Q: The target is putative paraquat-inducible protein A from Sphingomonadaceae, or possibly one domain of it: MSFPNETLDAAHRHSANHKAELERSEVCGCFFCEKAFAVKDIAEWVDDESGTALCPRCGVDAVIGSASGFPVADAKFIGAMRERWFN

The starting binder is this nanobody, with both chains numbered sequentially: QVQLVESGGGLVQPGGSLRLSCAASGSTFDIDIMGWYRQAPGEQRESVASMRSDGHTHYADSVKGRFTISRDNAKNTVALQMNSLKPEDTAVYYCHAIERIDGRATAYWGQGTQVTVSS

Folding the sequences together gives this model.
Amino acid sequence: MSFPNETLDAAHRHSANHKAELERSEVCGCFFCEKAFAVKDIAEWVDDESGTALCPRCGVDAVIGSASGFPVADAKFIGAMRERWFN
Amino acid sequence: QVQLVESGGGLVQPGGSLRLSCAASGSTFDIDIMGWYRQAPGEQRESVASMRSDGHTHYADSVKGRFTISRDNAKNTVALQMNSLKPEDTAVYYCHAIERIDGRATAYWGQGTQVTVSS
């Protein structure tokens, strides 16, 4: 199932400066390594305006939380995000 | 086009050390993340360590305290110092790099170098 580019771009805006949103999220997904995890598993944050998570499984700043409203645990969605943003 | 050239693999006894090196060549674009994955027979490829251009590092739990990643941003090189090696560290180790331009990224992979830890 495909996703419009506008949807994938909107989701990407939730991949940085998002610490508060991630702390409200039931599940987080990484669109580089395509693994899902809980916010408590995130060990490292970039010191930017609002905090940007580094994926606890691969270290890439490609994390989106479920509180964003995007289906971050759906393999097809995360795969489409990887394709759009990591070629 | 970025190419990644790995070196430093080999056969070593348990408790020994190896140093892996990787150099990126080709395109002059900035490389955001450099690091190492590994794959043992019958297993999926797993992240071992990575380092961002700003110095943030990631280590898999199984290697923390034994492996140290280092990076030279000017030369686009990354190294992995592997100490206190164990038989479970036996795998093909792949250099990887993420080149990011305007938020978009391309992932590159080296050919792999074999590390074997055996008595």

A: All the structures and binding effects discussed here are predicted by computation, and none is measured.

Q: The first step makes two binder substitutions, R52→G in CDR2 and G103→L in CDR3. R52 lies against target L54 and forms a salt bridge with target D61, while G103 only grazes target H12 and W85. What happens?

A: The variant ranks lower, so the starting design remains the baseline, the best design so far. No reliable bound arrangement emerges. Glycine offers neither arginine's charge nor its packing surface, which is a plausible cause, although the leucine could also contribute.

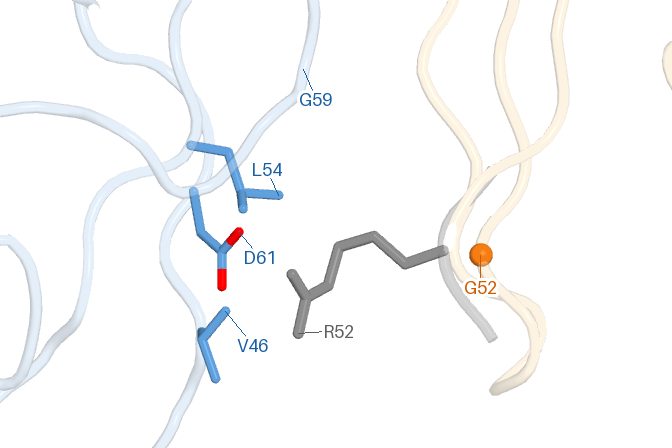
Binder R52→G near target V46, L54, G59 and D61, with the old side chain gray, the new one orange and target residues blue, as in every close-up. Each close-up shows one of several predicted models, with close polar atoms joined by dashes; the text follows the consensus of the predictions, so the two can differ.

Q: What about R52→S with H58→Y? Besides R52's contacts, this involves binder H58, which hydrogen-bonds to the backbone of target P56 and rests on target C58 and G59.

A: That pair is expected to hurt, and the binder's placement becomes uncertain. Serine cannot reproduce the salt bridge, and tyrosine may be too large for the histidine's place beside the target loop. Either could be responsible.

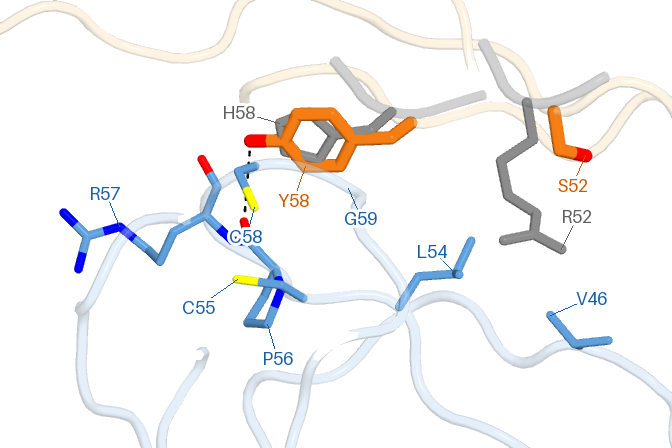
Binder R52→S and H58→Y with target V46 and the stretch from L54 to G59.

Q: And H58→R alone, at that same target loop?

A: Predicted binding diminishes, with no dependable contacts to inspect. This time the loss belongs to binder position 58. The compact histidine ring probably meets the target backbone at a distance and angle that a long, flexible arginine struggles to match.

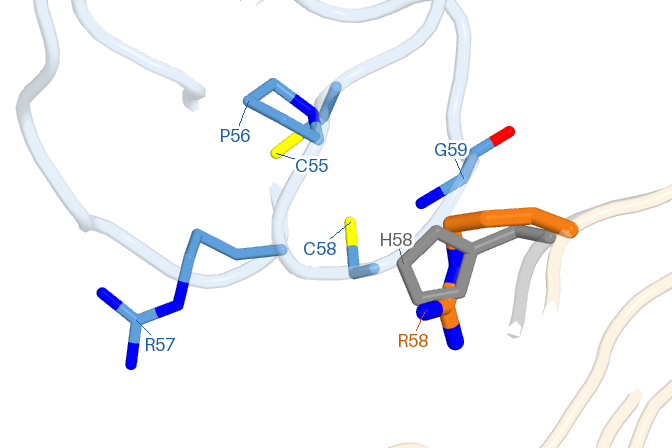
Binder H58→R beside target C55, P56, R57, C58 and G59.

Q: In the binder's CDR3, I98 nestles against target F32, V60 and F86, and R100 forms a salt bridge with target D61. How do I98→Y and R100→Y fare?

A: They rank far lower, and the complex has no well-defined arrangement. A bulkier ring with a polar tip may fit the hydrophobic patch poorly, while replacing R100 removes a positive partner for target D61. The step cannot separate those effects.

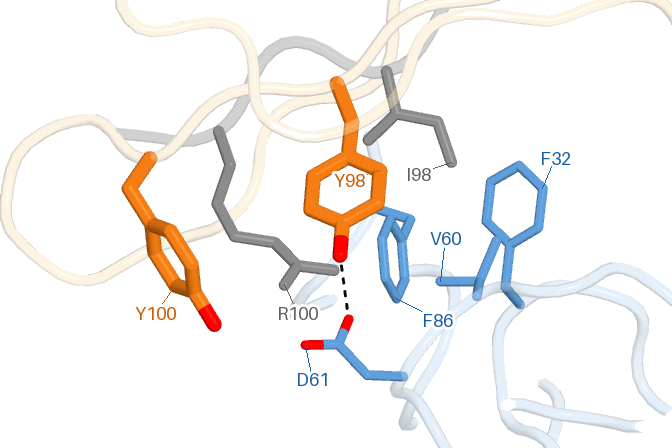
Binder I98→Y and R100→Y with target F32, V60, D61 and F86.

Q: Next come G103→Y and T106→L. Binder G103 brushes target H12 and W85, and binder T106 hydrogen-bonds to target N87. What is the result?

A: The ranking is essentially unchanged, so neither is kept. Y103 lies against target W85, L106 contacts target N87 without the hydrogen bond, and binder H58 gains a hydrogen bond to the backbone of target R57. The gains and the loss may roughly cancel.

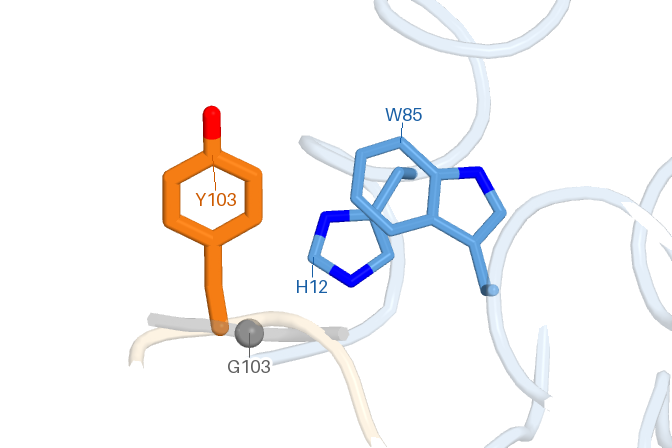
Binder G103→Y near target H12 and W85.

Q: Suppose the binder takes R100→L and G103→D, changing a partner of target D61 and the glycine near target W85?

A: The modelled interface deteriorates sharply, leaving no trustworthy placement. Leucine cannot pair with target D61, and aspartate adds negative charge to a loop that approaches this acidic residue. The shift in charge may be the problem, but neither substitution is isolated.

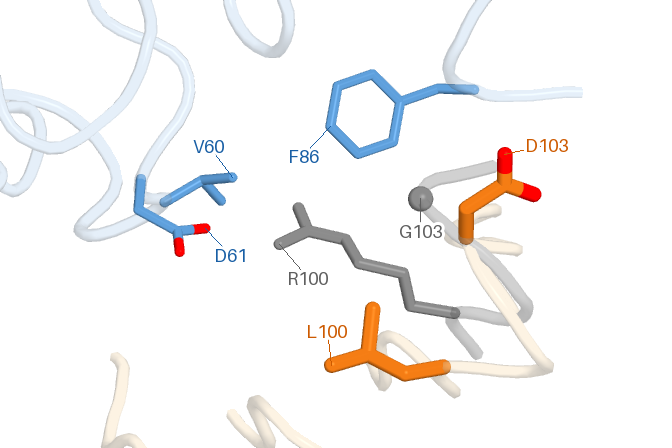
Binder R100→L and G103→D with target V60, D61 and F86.

Q: How about G103→R with A107→E? The binder's glycine has only those glancing contacts, and its alanine sits on target F32.

A: This design ranks higher and becomes the baseline, carrying both substitutions forward. E107 still rests on target F32 and adds a salt bridge to target R82, while R103 only skims target H12 and W85. Glutamate seems well suited, since its methylene groups can lie on the ring while its carboxylate reaches the arginine. That is the likelier explanation, though R103 may share the credit.

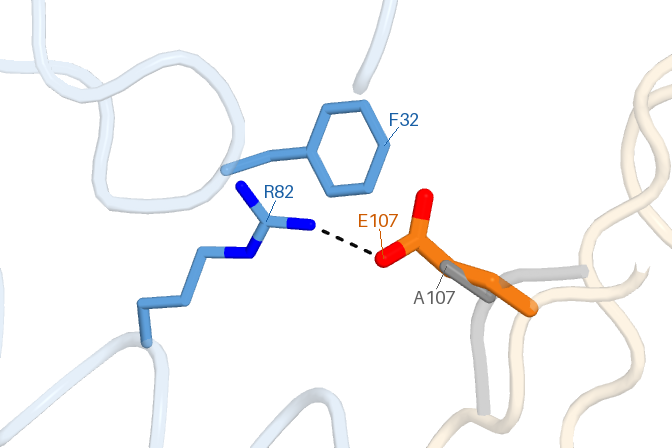
Binder A107→E with target F32 and R82.

Q: On that baseline, what does I98→Y do by itself, where the binder's isoleucine meets target F32, V60 and F86?

A: It is predicted to diminish binding greatly, and no clear bound structure results. Tyrosine alone is therefore enough to cause a large loss. The patch probably accommodates a branched aliphatic side chain more easily than a long, rigid ring ending in a hydroxyl.

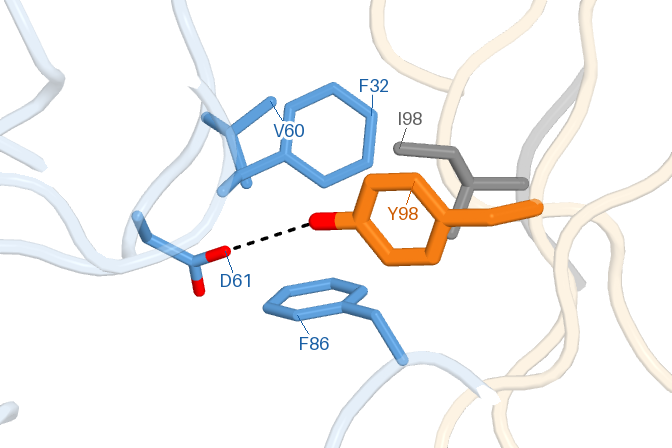
Binder I98→Y among target F32, V60, D61 and F86.

Q: Binder D54, in CDR2, makes only faint contact with target V46. What follows from D54→N?

A: The design ranks far lower. N54 has no persistent contact with the target, and binder H58 loses its hydrogen bond to the backbone of target P56. The direct contacts of position 54 do not explain so large a drop. Aspartate might help hold CDR2 in shape, but that is conjecture.

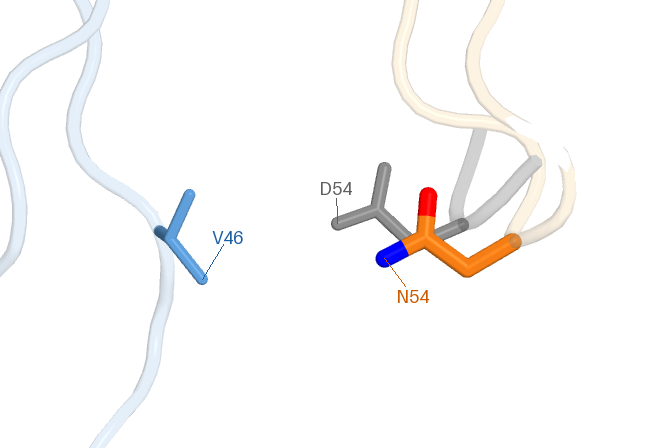
Binder D54→N near target V46.

Q: What if I98→Y, at the hydrophobic patch, comes with R104→K? Binder R104 leans on target W85 and hydrogen-bonds to the backbone of target R84, close to that residue's positive charge.

A: The combination is expected to hurt badly, and its contacts cannot be reliably assigned. Since the tyrosine causes a large loss alone, this step says little about lysine, except that it does not rescue the design.

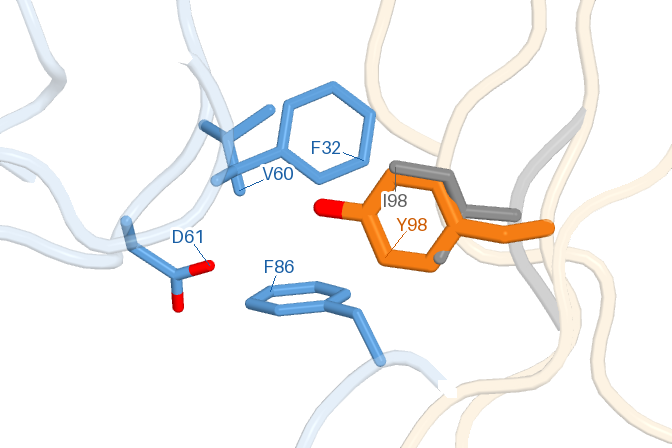
Binder I98→Y with target F32, V60, D61 and F86 around it.

Q: With those same binder residues and contacts, how do I98→V and R104→Y compare with the baseline?

A: They rank far below it. V98 only grazes target F86 and no longer packs against target F32 or V60. Y104 stays on target W85 but lacks the hydrogen bond to target R84. Elsewhere, binder H58 gains a hydrogen bond to the backbone of target R57 and binder R103 settles on target W85, without making up the difference. Valine may be too short to fill the patch, although the tyrosine could also be costly.

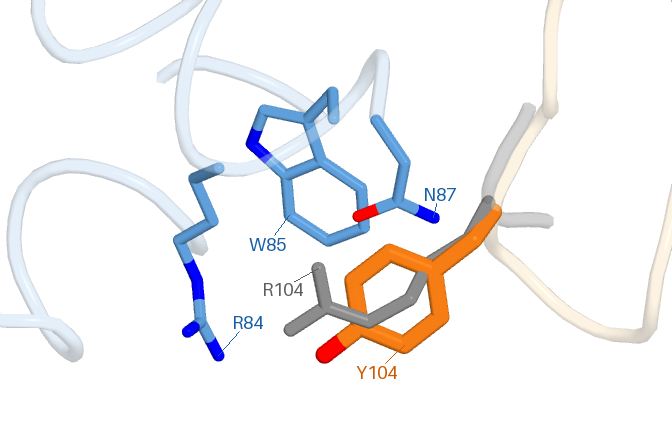
Binder R104→Y beside target R84, W85 and N87.

Q: The next step pairs T57→R with A105→G. Binder T57 lightly touches target E44. Binder A105 rests on target F86 and makes backbone-to-backbone hydrogen bonds with target W85 and N87. How does it go?

A: The modelled interface improves, and both substitutions enter the baseline. Binder R57 still only brushes target E44. G105 keeps the backbone bonds but gives up the F86 contact, and binder R103 now lies against target W85. These contacts offer no clear explanation. Longer-range attraction to target E44 or a more adaptable CDR3 might contribute.

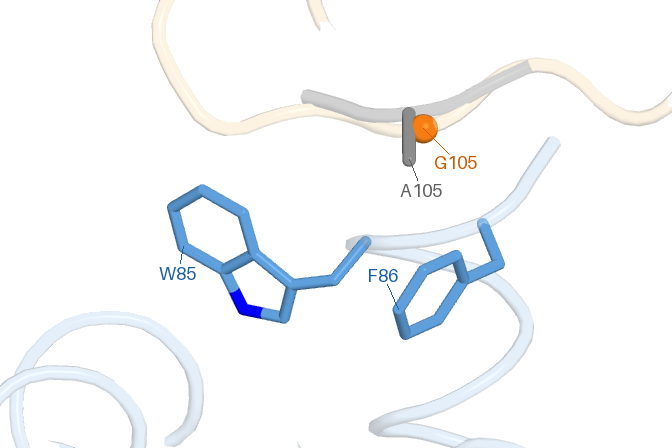
Binder A105→G beside target W85 and F86.

Q: What about R104→W with G105→I? The binder's arginine contacts target R84 and W85, and its glycine pairs with the backbone of target W85 and N87.

A: Predicted binding diminishes steeply, and the binder has no convincing position on the target. Two bulky neighbors, one branched right beside the main chain, may disturb the backbone pairing. Which matters more is unresolved.

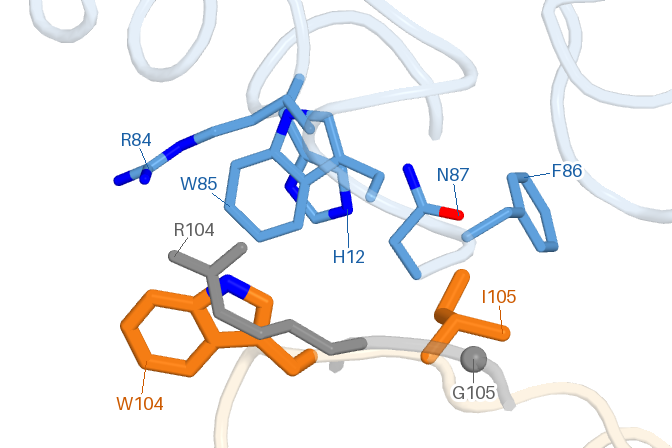
Binder R104→W and G105→I with target H12, R84, W85, F86 and N87.

Q: And G105→R alone, where the binder's glycine supplies just those backbone bonds?

A: It is predicted to boost binding and gives a new baseline. R105 preserves the backbone pairing, restores packing against target F86, and engages target D61 through both a salt bridge and a hydrogen bond to its backbone. Binder R103 also comes near the like charge of target R84, evidently at a tolerable cost. Arginine probably suits the site because its long stem can cover the aromatic ring while its charged tip reaches the acid.

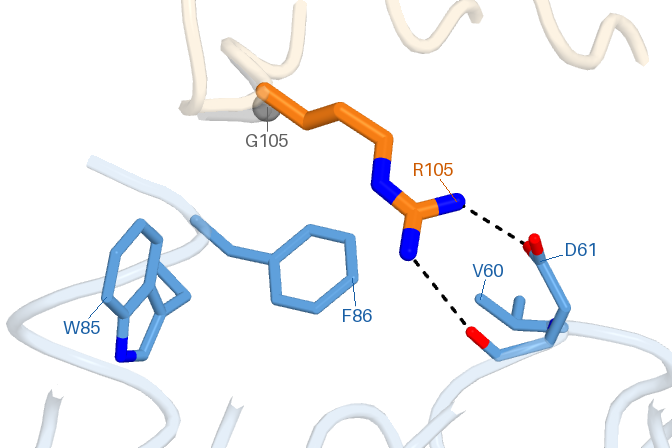
Binder G105→R with target V60, D61, W85 and F86.

Q: Binder R104 now simply rests on target W85, and R105 has the contacts just described. What do R104→K and R105→K do?

A: The lysine pair ranks lower, so both arginines stay. K105 retains the salt bridge, backbone pairing and F86 packing, but loses the hydrogen bond to the backbone of target D61. K104 remains on target W85 and sits near positively charged target R84. Either difference could matter, which suggests that shape and hydrogen bonding count even when charge is conserved.

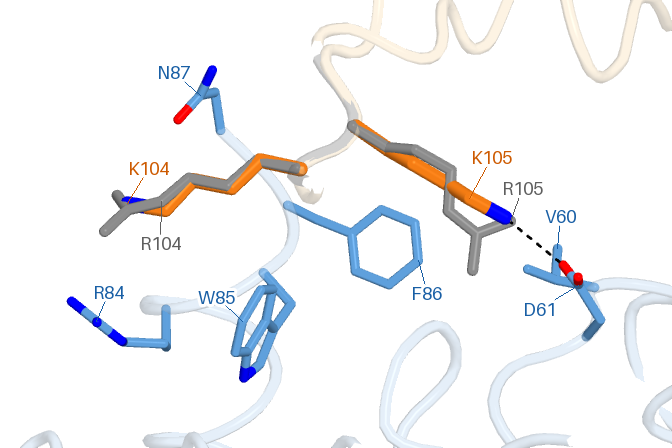
Binder R104→K and R105→K with target V60, D61, R84, W85, F86 and N87.

Q: How about R100→K with R105→T? In this baseline, binder R100 only just reaches target D61, while binder R105 engages target D61 and the stretch from W85 to N87.

A: Together they are expected to hurt severely, and the baseline stands. No secure arrangement is predicted. Threonine is short, uncharged and branched near the backbone, so losing R105's reach to target D61 is a likely cause, though the lysine may play a part.

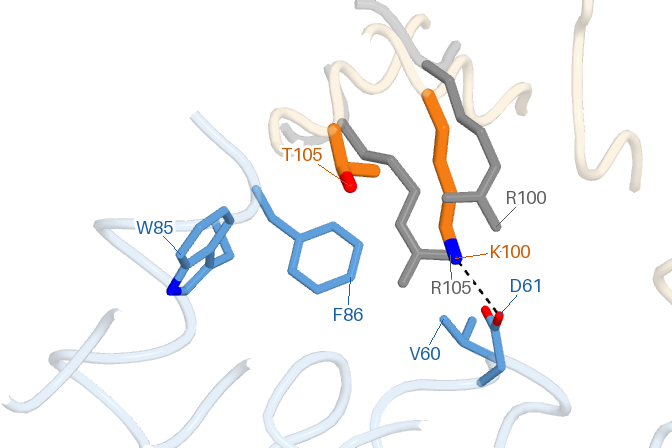
Binder R100→K and R105→T with target V60, D61, W85 and F86.

Q: Which design is best overall?

A: The one carrying T57→R, G103→R, A105→R and A107→E relative to the start. It ranks far higher than the starting nanobody, and its interface is predicted with confidence: QVQLVESGGGLVQPGGSLRLSCAASGSTFDIDIMGWYRQAPGEQRESVASMRSDGHRHYADSVKGRFTISRDNAKNTVALQMNSLKPEDTAVYYCHAIERIDRRRTEYWGQGTQVTVSS

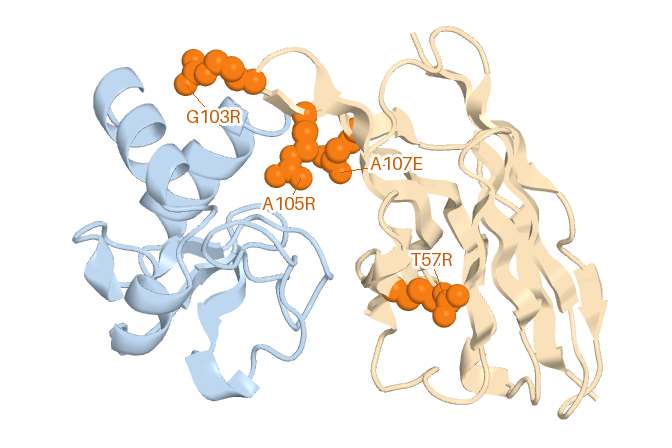
The whole final complex, with the target pale blue, the binder pale orange and side chains that differ from the start as orange spheres.

Q: What does this target want from a binder?

A: The predictions favor a closely fitted hydrophobic contact flanked by complementary charges. At binder position 98, isoleucine suits target F32 and F86. At 105, arginine combines packing on target F86 with bonds to target D61, while its backbone pairs with target W85 and N87. Glutamate at 107 spans target F32 and R82, and arginines at 103 and 104 lie against target W85, though these three are never varied alone. In the binder's CDR2, the predictions favor keeping R52 for target L54 and D61, H58 for the target loop from P56 to G59, and D54 despite its minimal contact.

They most clearly disfavor tyrosine at binder position 98, asparagine at 54 and arginine at 58. Paired substitutions also suggest caution about shortening binder I98, replacing binder R52, R100 or R104, and putting isoleucine, threonine or lysine at 105.